Student: The target is a type II toxin-antitoxin system PemK/MazF family toxin from Cyanophyceae.

Target sequence: MSEMIKFLSYGDIVLVALPSNQPQGHEQEGKKPAIIVGIPKGVTRYPLILLAPLTSKIGKWALENPLMYPKLSPRVDALPQESVVLLDQIRAVDVKRVISYLGSLTSNEYELIQNGLSKIFNINGA

Starting minibinder: SYEEDKILAKLLVQKMHGQHKKIVREFEKENGRKVTREEKKELLEEYLDKHAAVFAEVKQYIGEDDILDKIMAD

Tutor: Every structure and outcome here is a computed prediction, not a measurement.

Student: Would the binder mutation Ser1→Asp tighten or loosen the grip on the target?

Tutor: Neither, the prediction suggests. This loop position makes no lasting target contact with either side chain. The starting design remains our reference, the best so far, on which each step builds.

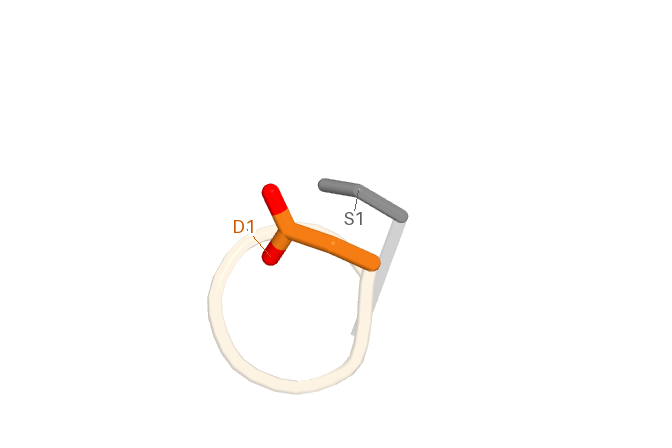
Ser1→Asp, with the old side chain gray and the new orange; target residues, blue in close-ups, are too distant to appear here. Throughout, dashed lines are the polar contacts of just the one model drawn; the discussion ignores those that don't recur across predictions.

Student: Is Gln19→Glu beneficial, detrimental, or neutral?

Tutor: Neutral, as modelled, so it is not kept. This helix 1 position trades a hydrogen bond to target Tyr101 for a brush with target Phe7, suggesting that bond is dispensable.

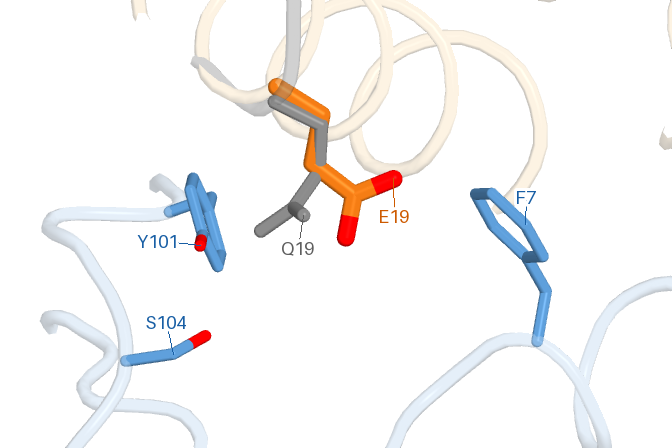
Gln19→Glu near target Phe7, Tyr101 and Ser104.

Student: Does Glu57→Gln raise, lower, or preserve binding?

Tutor: It preserves predicted binding, and the reference stands. On helix 2, glutamine still lies against target Glu3 and Met4, but keeps only the hydrogen bond to the latter's backbone. The negative charge appears unnecessary.

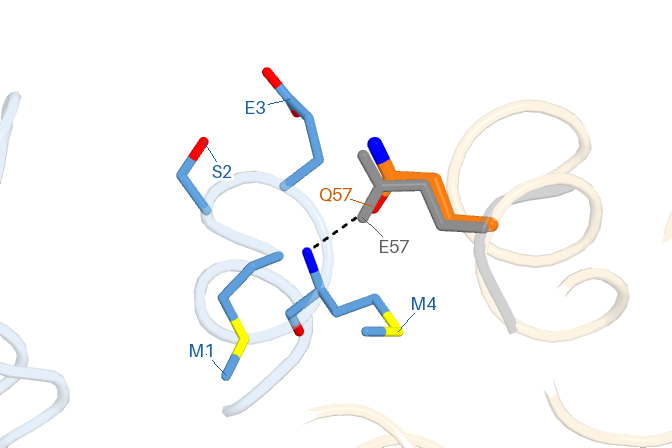
Glu57→Gln beside target Met1 through Met4.

Student: I need a binder at least as good as the reference. Does Asp5→Phe with Lys15→Phe and Tyr47→Glu clear that bar?

Tutor: No, it is predicted to fall far short, with no reliable bound arrangement. Binder Asp5 and Tyr47 only graze the target, whereas Lys15, on helix 1, forms a salt bridge with target Asp12 and hydrogen bonds to target Ser9 and the Phe7 backbone. Phenylalanine cannot supply these, a plausible cause, though the mutations aren't separated.

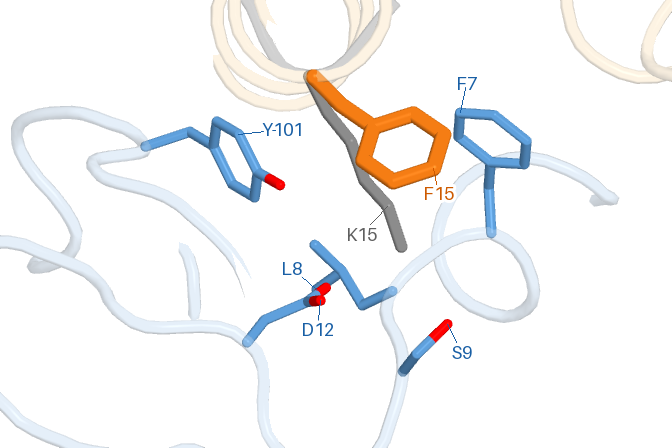
Lys15→Phe, overlaid on the earlier pose, near target Phe7, Ser9 and Asp12.

Student: Imagine only Leu8→Asn differs from the reference. How would affinity compare?

Tutor: Much lower predicted affinity, and the binder's placement becomes uncertain. Its Leu8, on helix 1, rests against target Met4 and Ile5, greasy side chains that probably suit a polar amide poorly.

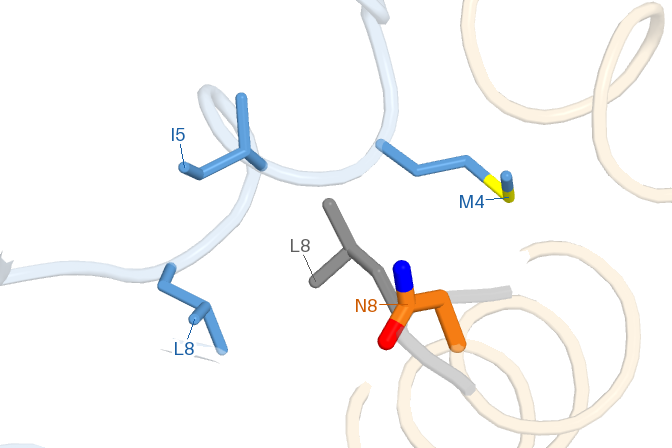
Leu8→Asn beside target Met4, Ile5 and Leu8.

Student: Would Gln14→Val with Met16→Ile tighten or loosen the grip?

Tutor: Loosen it greatly, by prediction. Both still touch their target partners, Ser100 and Phe7 respectively, but valine loses glutamine's hydrogen bond to the target's Tyr101 backbone. Both newcomers are also beta-branched, which may destabilize helix 1. Either could be responsible.

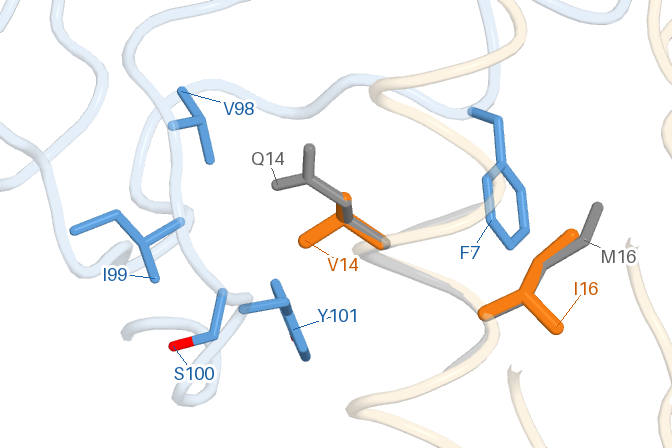
Gln14→Val and Met16→Ile, with the old binder overlaid on the new pose, near target Phe7, Ser100 and Tyr101.

Student: Choose a label for Leu8→Phe, Gly18→Ser and Asp66→Glu together: beneficial, detrimental, or neutral.

Tutor: Beneficial in the prediction, and this becomes the reference. Binder Phe8 keeps target Met4 and Ile5 and also reaches target Met1, Leu8 and Val95, apparently filling a hydrophobic hollow more fully. Binder Ser18 settles against target Tyr101, while Glu66, on helix 3, makes no lasting contact. The ring is the likeliest contributor, but it isn't tested alone.

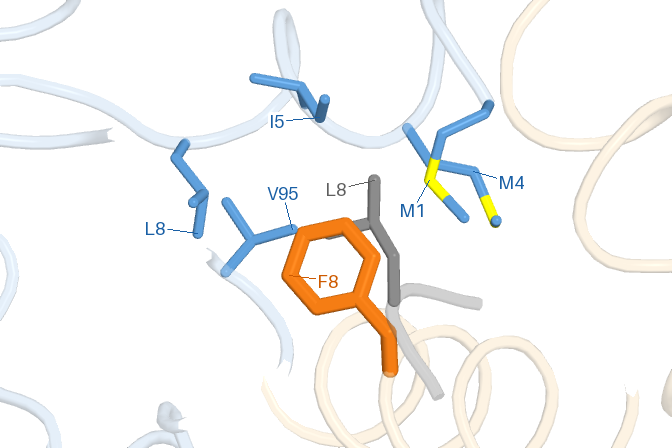
Leu8→Phe among target Met1, Met4, Ile5, Leu8 and Val95.

Student: Does Lys15→Trp raise, lower, or preserve binding?

Tutor: It sharply lowers predicted binding, leaving no trustworthy pose. Lysine lays its chain along target Phe7 and Tyr101 while its charged tip meets target Asp12. A bulky, uncharged ring presumably cannot do both jobs.

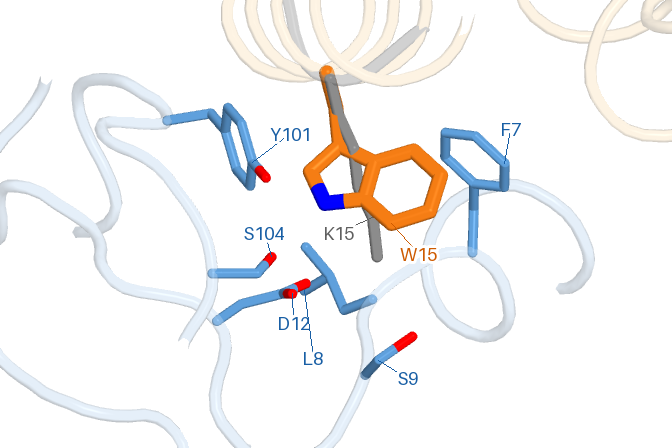
Lys15→Trp, overlaid on the earlier pose, near target Phe7, Asp12 and Tyr101.

Student: Is the Glu4→Val variant at least as good as the reference?

Tutor: No, its computed binding falls short. Valine on helix 1 still touches target Lys96 but loses glutamate's salt bridge to it, so that charge pair seems useful.

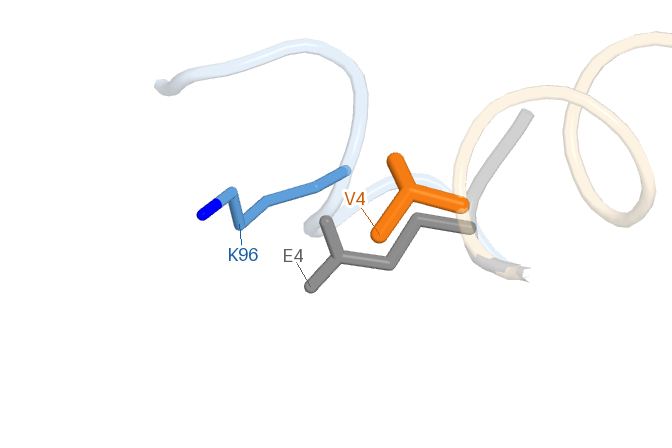
Glu4→Val beside target Lys96.

Student: Suppose the only mutation is Phe8→Tyr. How would affinity compare?

Tutor: Far lower than the reference, as modelled. Tyrosine keeps the same neighbors and even adds a hydrogen bond to the target's Met4 backbone, so the contacts don't readily explain it. Perhaps burying a hydroxyl costs more than that bond repays.

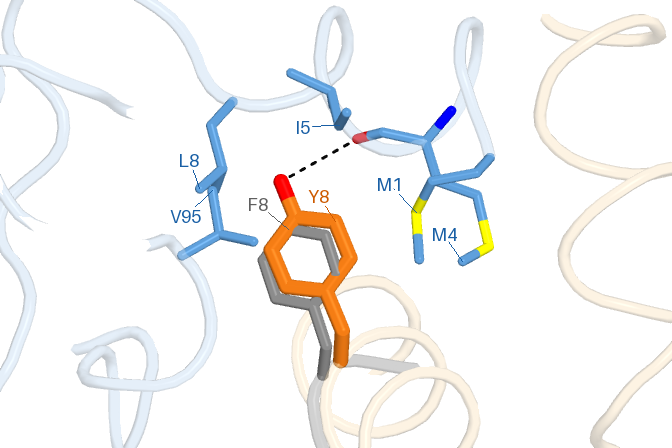
Phe8→Tyr among target Met1, Met4, Ile5, Leu8 and Val95.

Student: Would Val58→Ile with Ile71→Leu tighten or loosen the grip?

Tutor: Tighten it, the prediction says, and both are carried forward. Binder position 58, on helix 2, touches target Met4 before and after, and the larger isoleucine may fit more snugly. Position 71, on helix 3, has no stable target contact either way, though it could help indirectly.

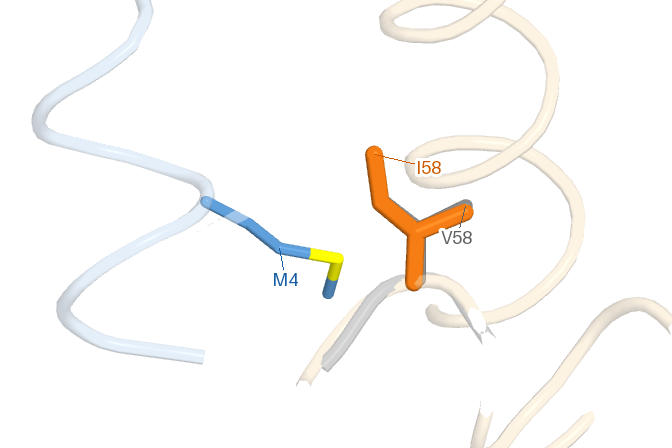
Val58→Ile against target Met4.

Student: Which label fits Leu11→Ala: beneficial, detrimental, or neutral?

Tutor: Beneficial, as computed, making this the reference. Leucine touches target Val98, Ser100 and Tyr101, and alanine retains only Ser100. However, binder Ile7 now reaches target Ile99, and binder Phe8 reaches target Val98. A smaller side chain may let helix 1 sit closer to the target's strand.

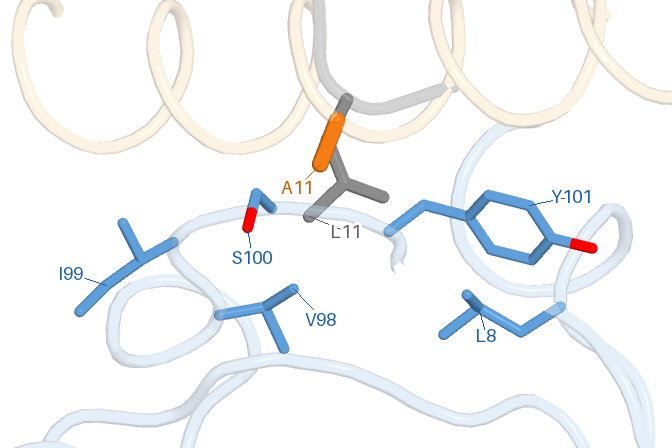
Leu11→Ala facing target Leu8 and Val98 through Tyr101.

Student: Do Phe8→His, Ala9→Leu and Ala11→Glu together raise, lower, or preserve binding?

Tutor: They lower predicted binding severely, and no dependable pose emerges. Histidine brings polarity to the hydrophobic hollow, and glutamate adds bulk and charge where alanine meets target Ser100. Binder Ala9 only skims target Met4, but none of these mutations can be singled out.

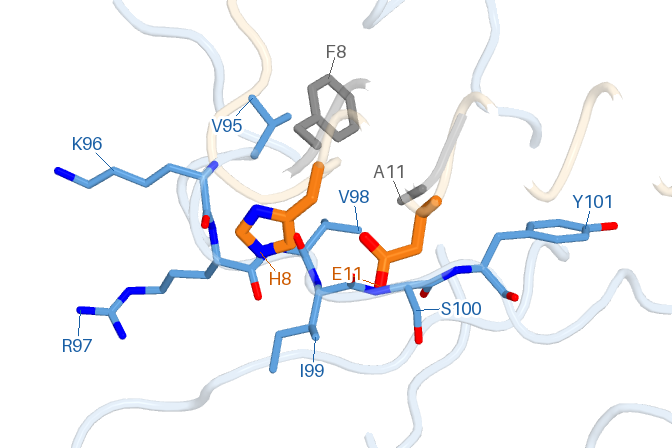
Phe8→His and Ala11→Glu, overlaid on the earlier pose, near target Val95 through Tyr101.

Student: Does a variant with Phe8→Leu, Ala9→Ser and Leu12→Phe at least match the reference?

Tutor: No, it is predicted to miss by a wide margin. Leucine at binder position 8 loses target Met1, Ile5 and Leu8, and the serine makes no lasting contact. Binder Phe12 keeps leucine's target partners, Met4, Phe7 and Leu8. An underfilled hollow, crowding at position 12, or both could explain it.

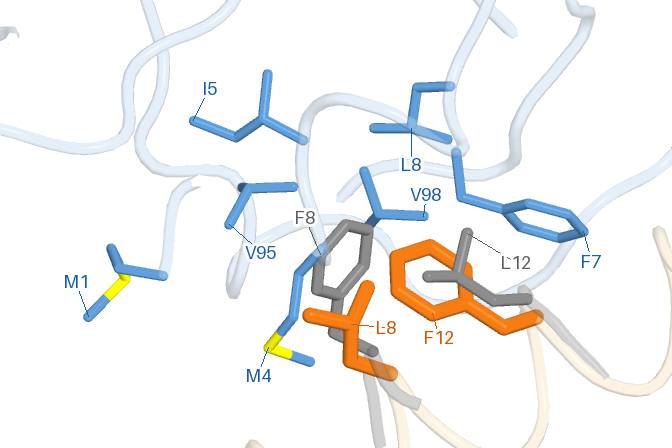
Phe8→Leu and Leu12→Phe near target Met4, Phe7, Leu8 and Val95.

Student: Picture the reference with just Leu12→Met and Ile58→Val. How would affinity compare?

Tutor: Comparable predicted affinity, so the reference stays. Flexible, nonpolar methionine covers the same target residues as leucine, and valine still meets target Met4. Opposing effects could be cancelling.

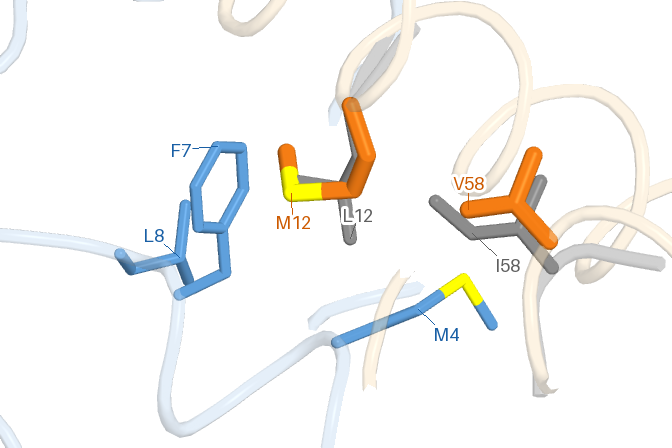
Leu12→Met and Ile58→Val around target Met4, Phe7 and Leu8.

Student: Would Phe8→Lys with Ala53→Arg tighten or loosen the grip?

Tutor: It is expected to loosen drastically. Of the ring's partners, lysine keeps only target Val95, while arginine on helix 2 touches target Glu3 as alanine does. Replacing the hydrophobic anchor with a charge is the likelier cause.

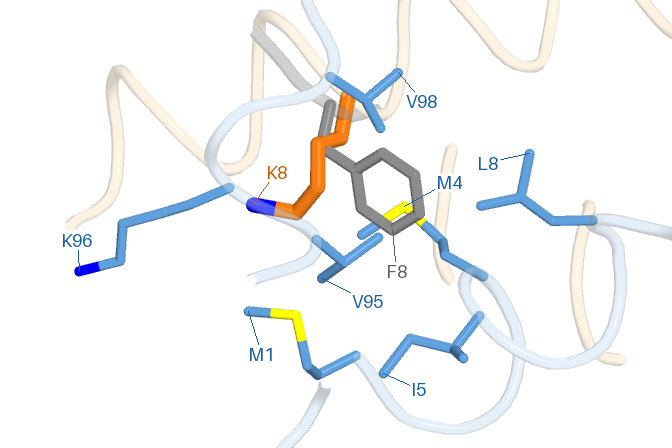
Phe8→Lys with target Met4, Ile5, Val95 and their neighbors.

Student: Is Leu12→Arg with Ala53→Leu beneficial, detrimental, or neutral?

Tutor: Strongly detrimental in the model. Arginine hydrogen bonds to the target's Phe7 backbone but abandons target Met4 and Leu8, and binder position 53 loses target Glu3. The binder shifts, bringing its Glu4 near the like-charged target Asp94. The nonpolar patch may be rejecting arginine, though the leucine could contribute.

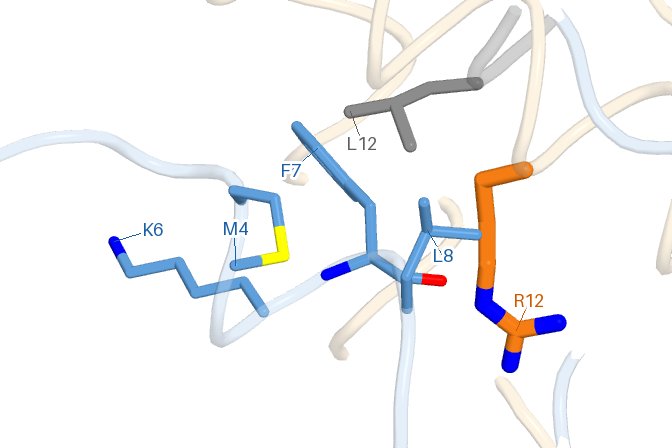
Leu12→Arg near target Met4, Lys6, Phe7 and Leu8.

Student: Do Lys15→Ile and His51→Phe raise, lower, or preserve binding?

Tutor: They greatly lower predicted binding. Isoleucine still touches target Phe7 and Tyr101 but lacks lysine's salt bridge and hydrogen bonds. Binder position 51, on helix 2, meets target Phe7 either way. The lost polar bonds are the probable cause, consistent with the other Lys15 replacements.

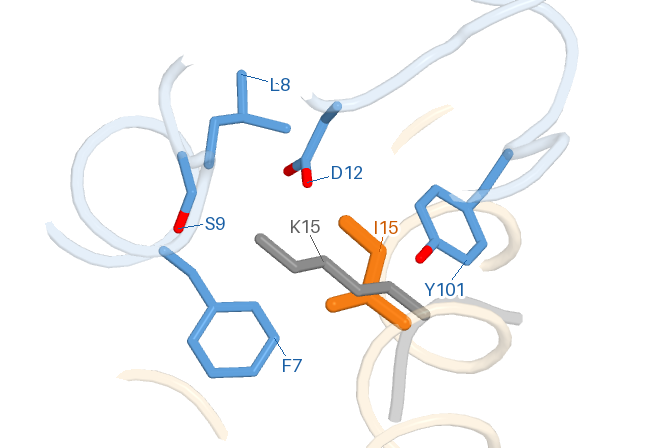
Lys15→Ile near target Phe7, Ser9, Asp12 and Tyr101.

Student: Which design is best overall?

Tutor: The one carrying Leu8→Phe, Leu11→Ala, Gly18→Ser, Val58→Ile, Asp66→Glu and Ile71→Leu. It is predicted to bind far better than the start, with a confidently modelled interface.

Final sequence: SYEEDKIFAKALVQKMHSQHKKIVREFEKENGRKVTREEKKELLEEYLDKHAAVFAEIKQYIGEDEILDKLMAD

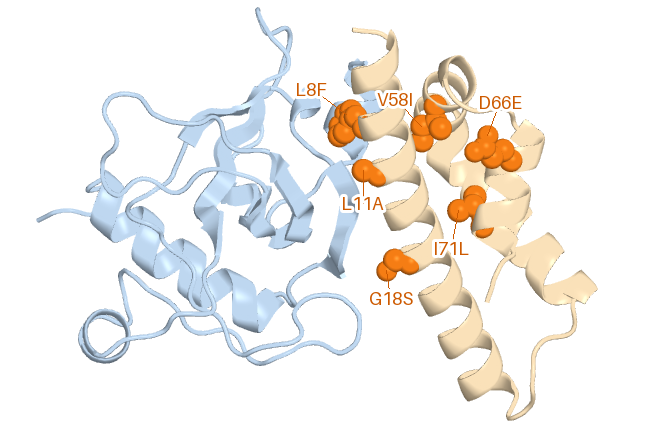
The final complex, with the target pale blue, the binder pale orange and the mutated side chains as orange spheres.

Student: What does this target want from a binder?

Tutor: The predictions favor nonpolar cover for the target's N-terminal helix. Binder position 8 does best as phenylalanine, reaching from target Met4 to Val95. Binder position 12 suits leucine or perhaps methionine, while Val54, Ile58 and Tyr61 on helix 2 gather around target Met4. At binder position 11, small alanine is preferred to leucine.

Around that core, they favor binder Lys15 paired with target Asp12, binder Glu4 with target Lys96, and probably binder Gln14 bonded to the target's Tyr101 backbone. They argue against polar or charged groups at position 8, even tyrosine's hydroxyl, and against trading those salt bridges for hydrophobic contact. Charge or extra bulk at positions 11 and 12 also looks risky, although that evidence comes mostly from combined mutations.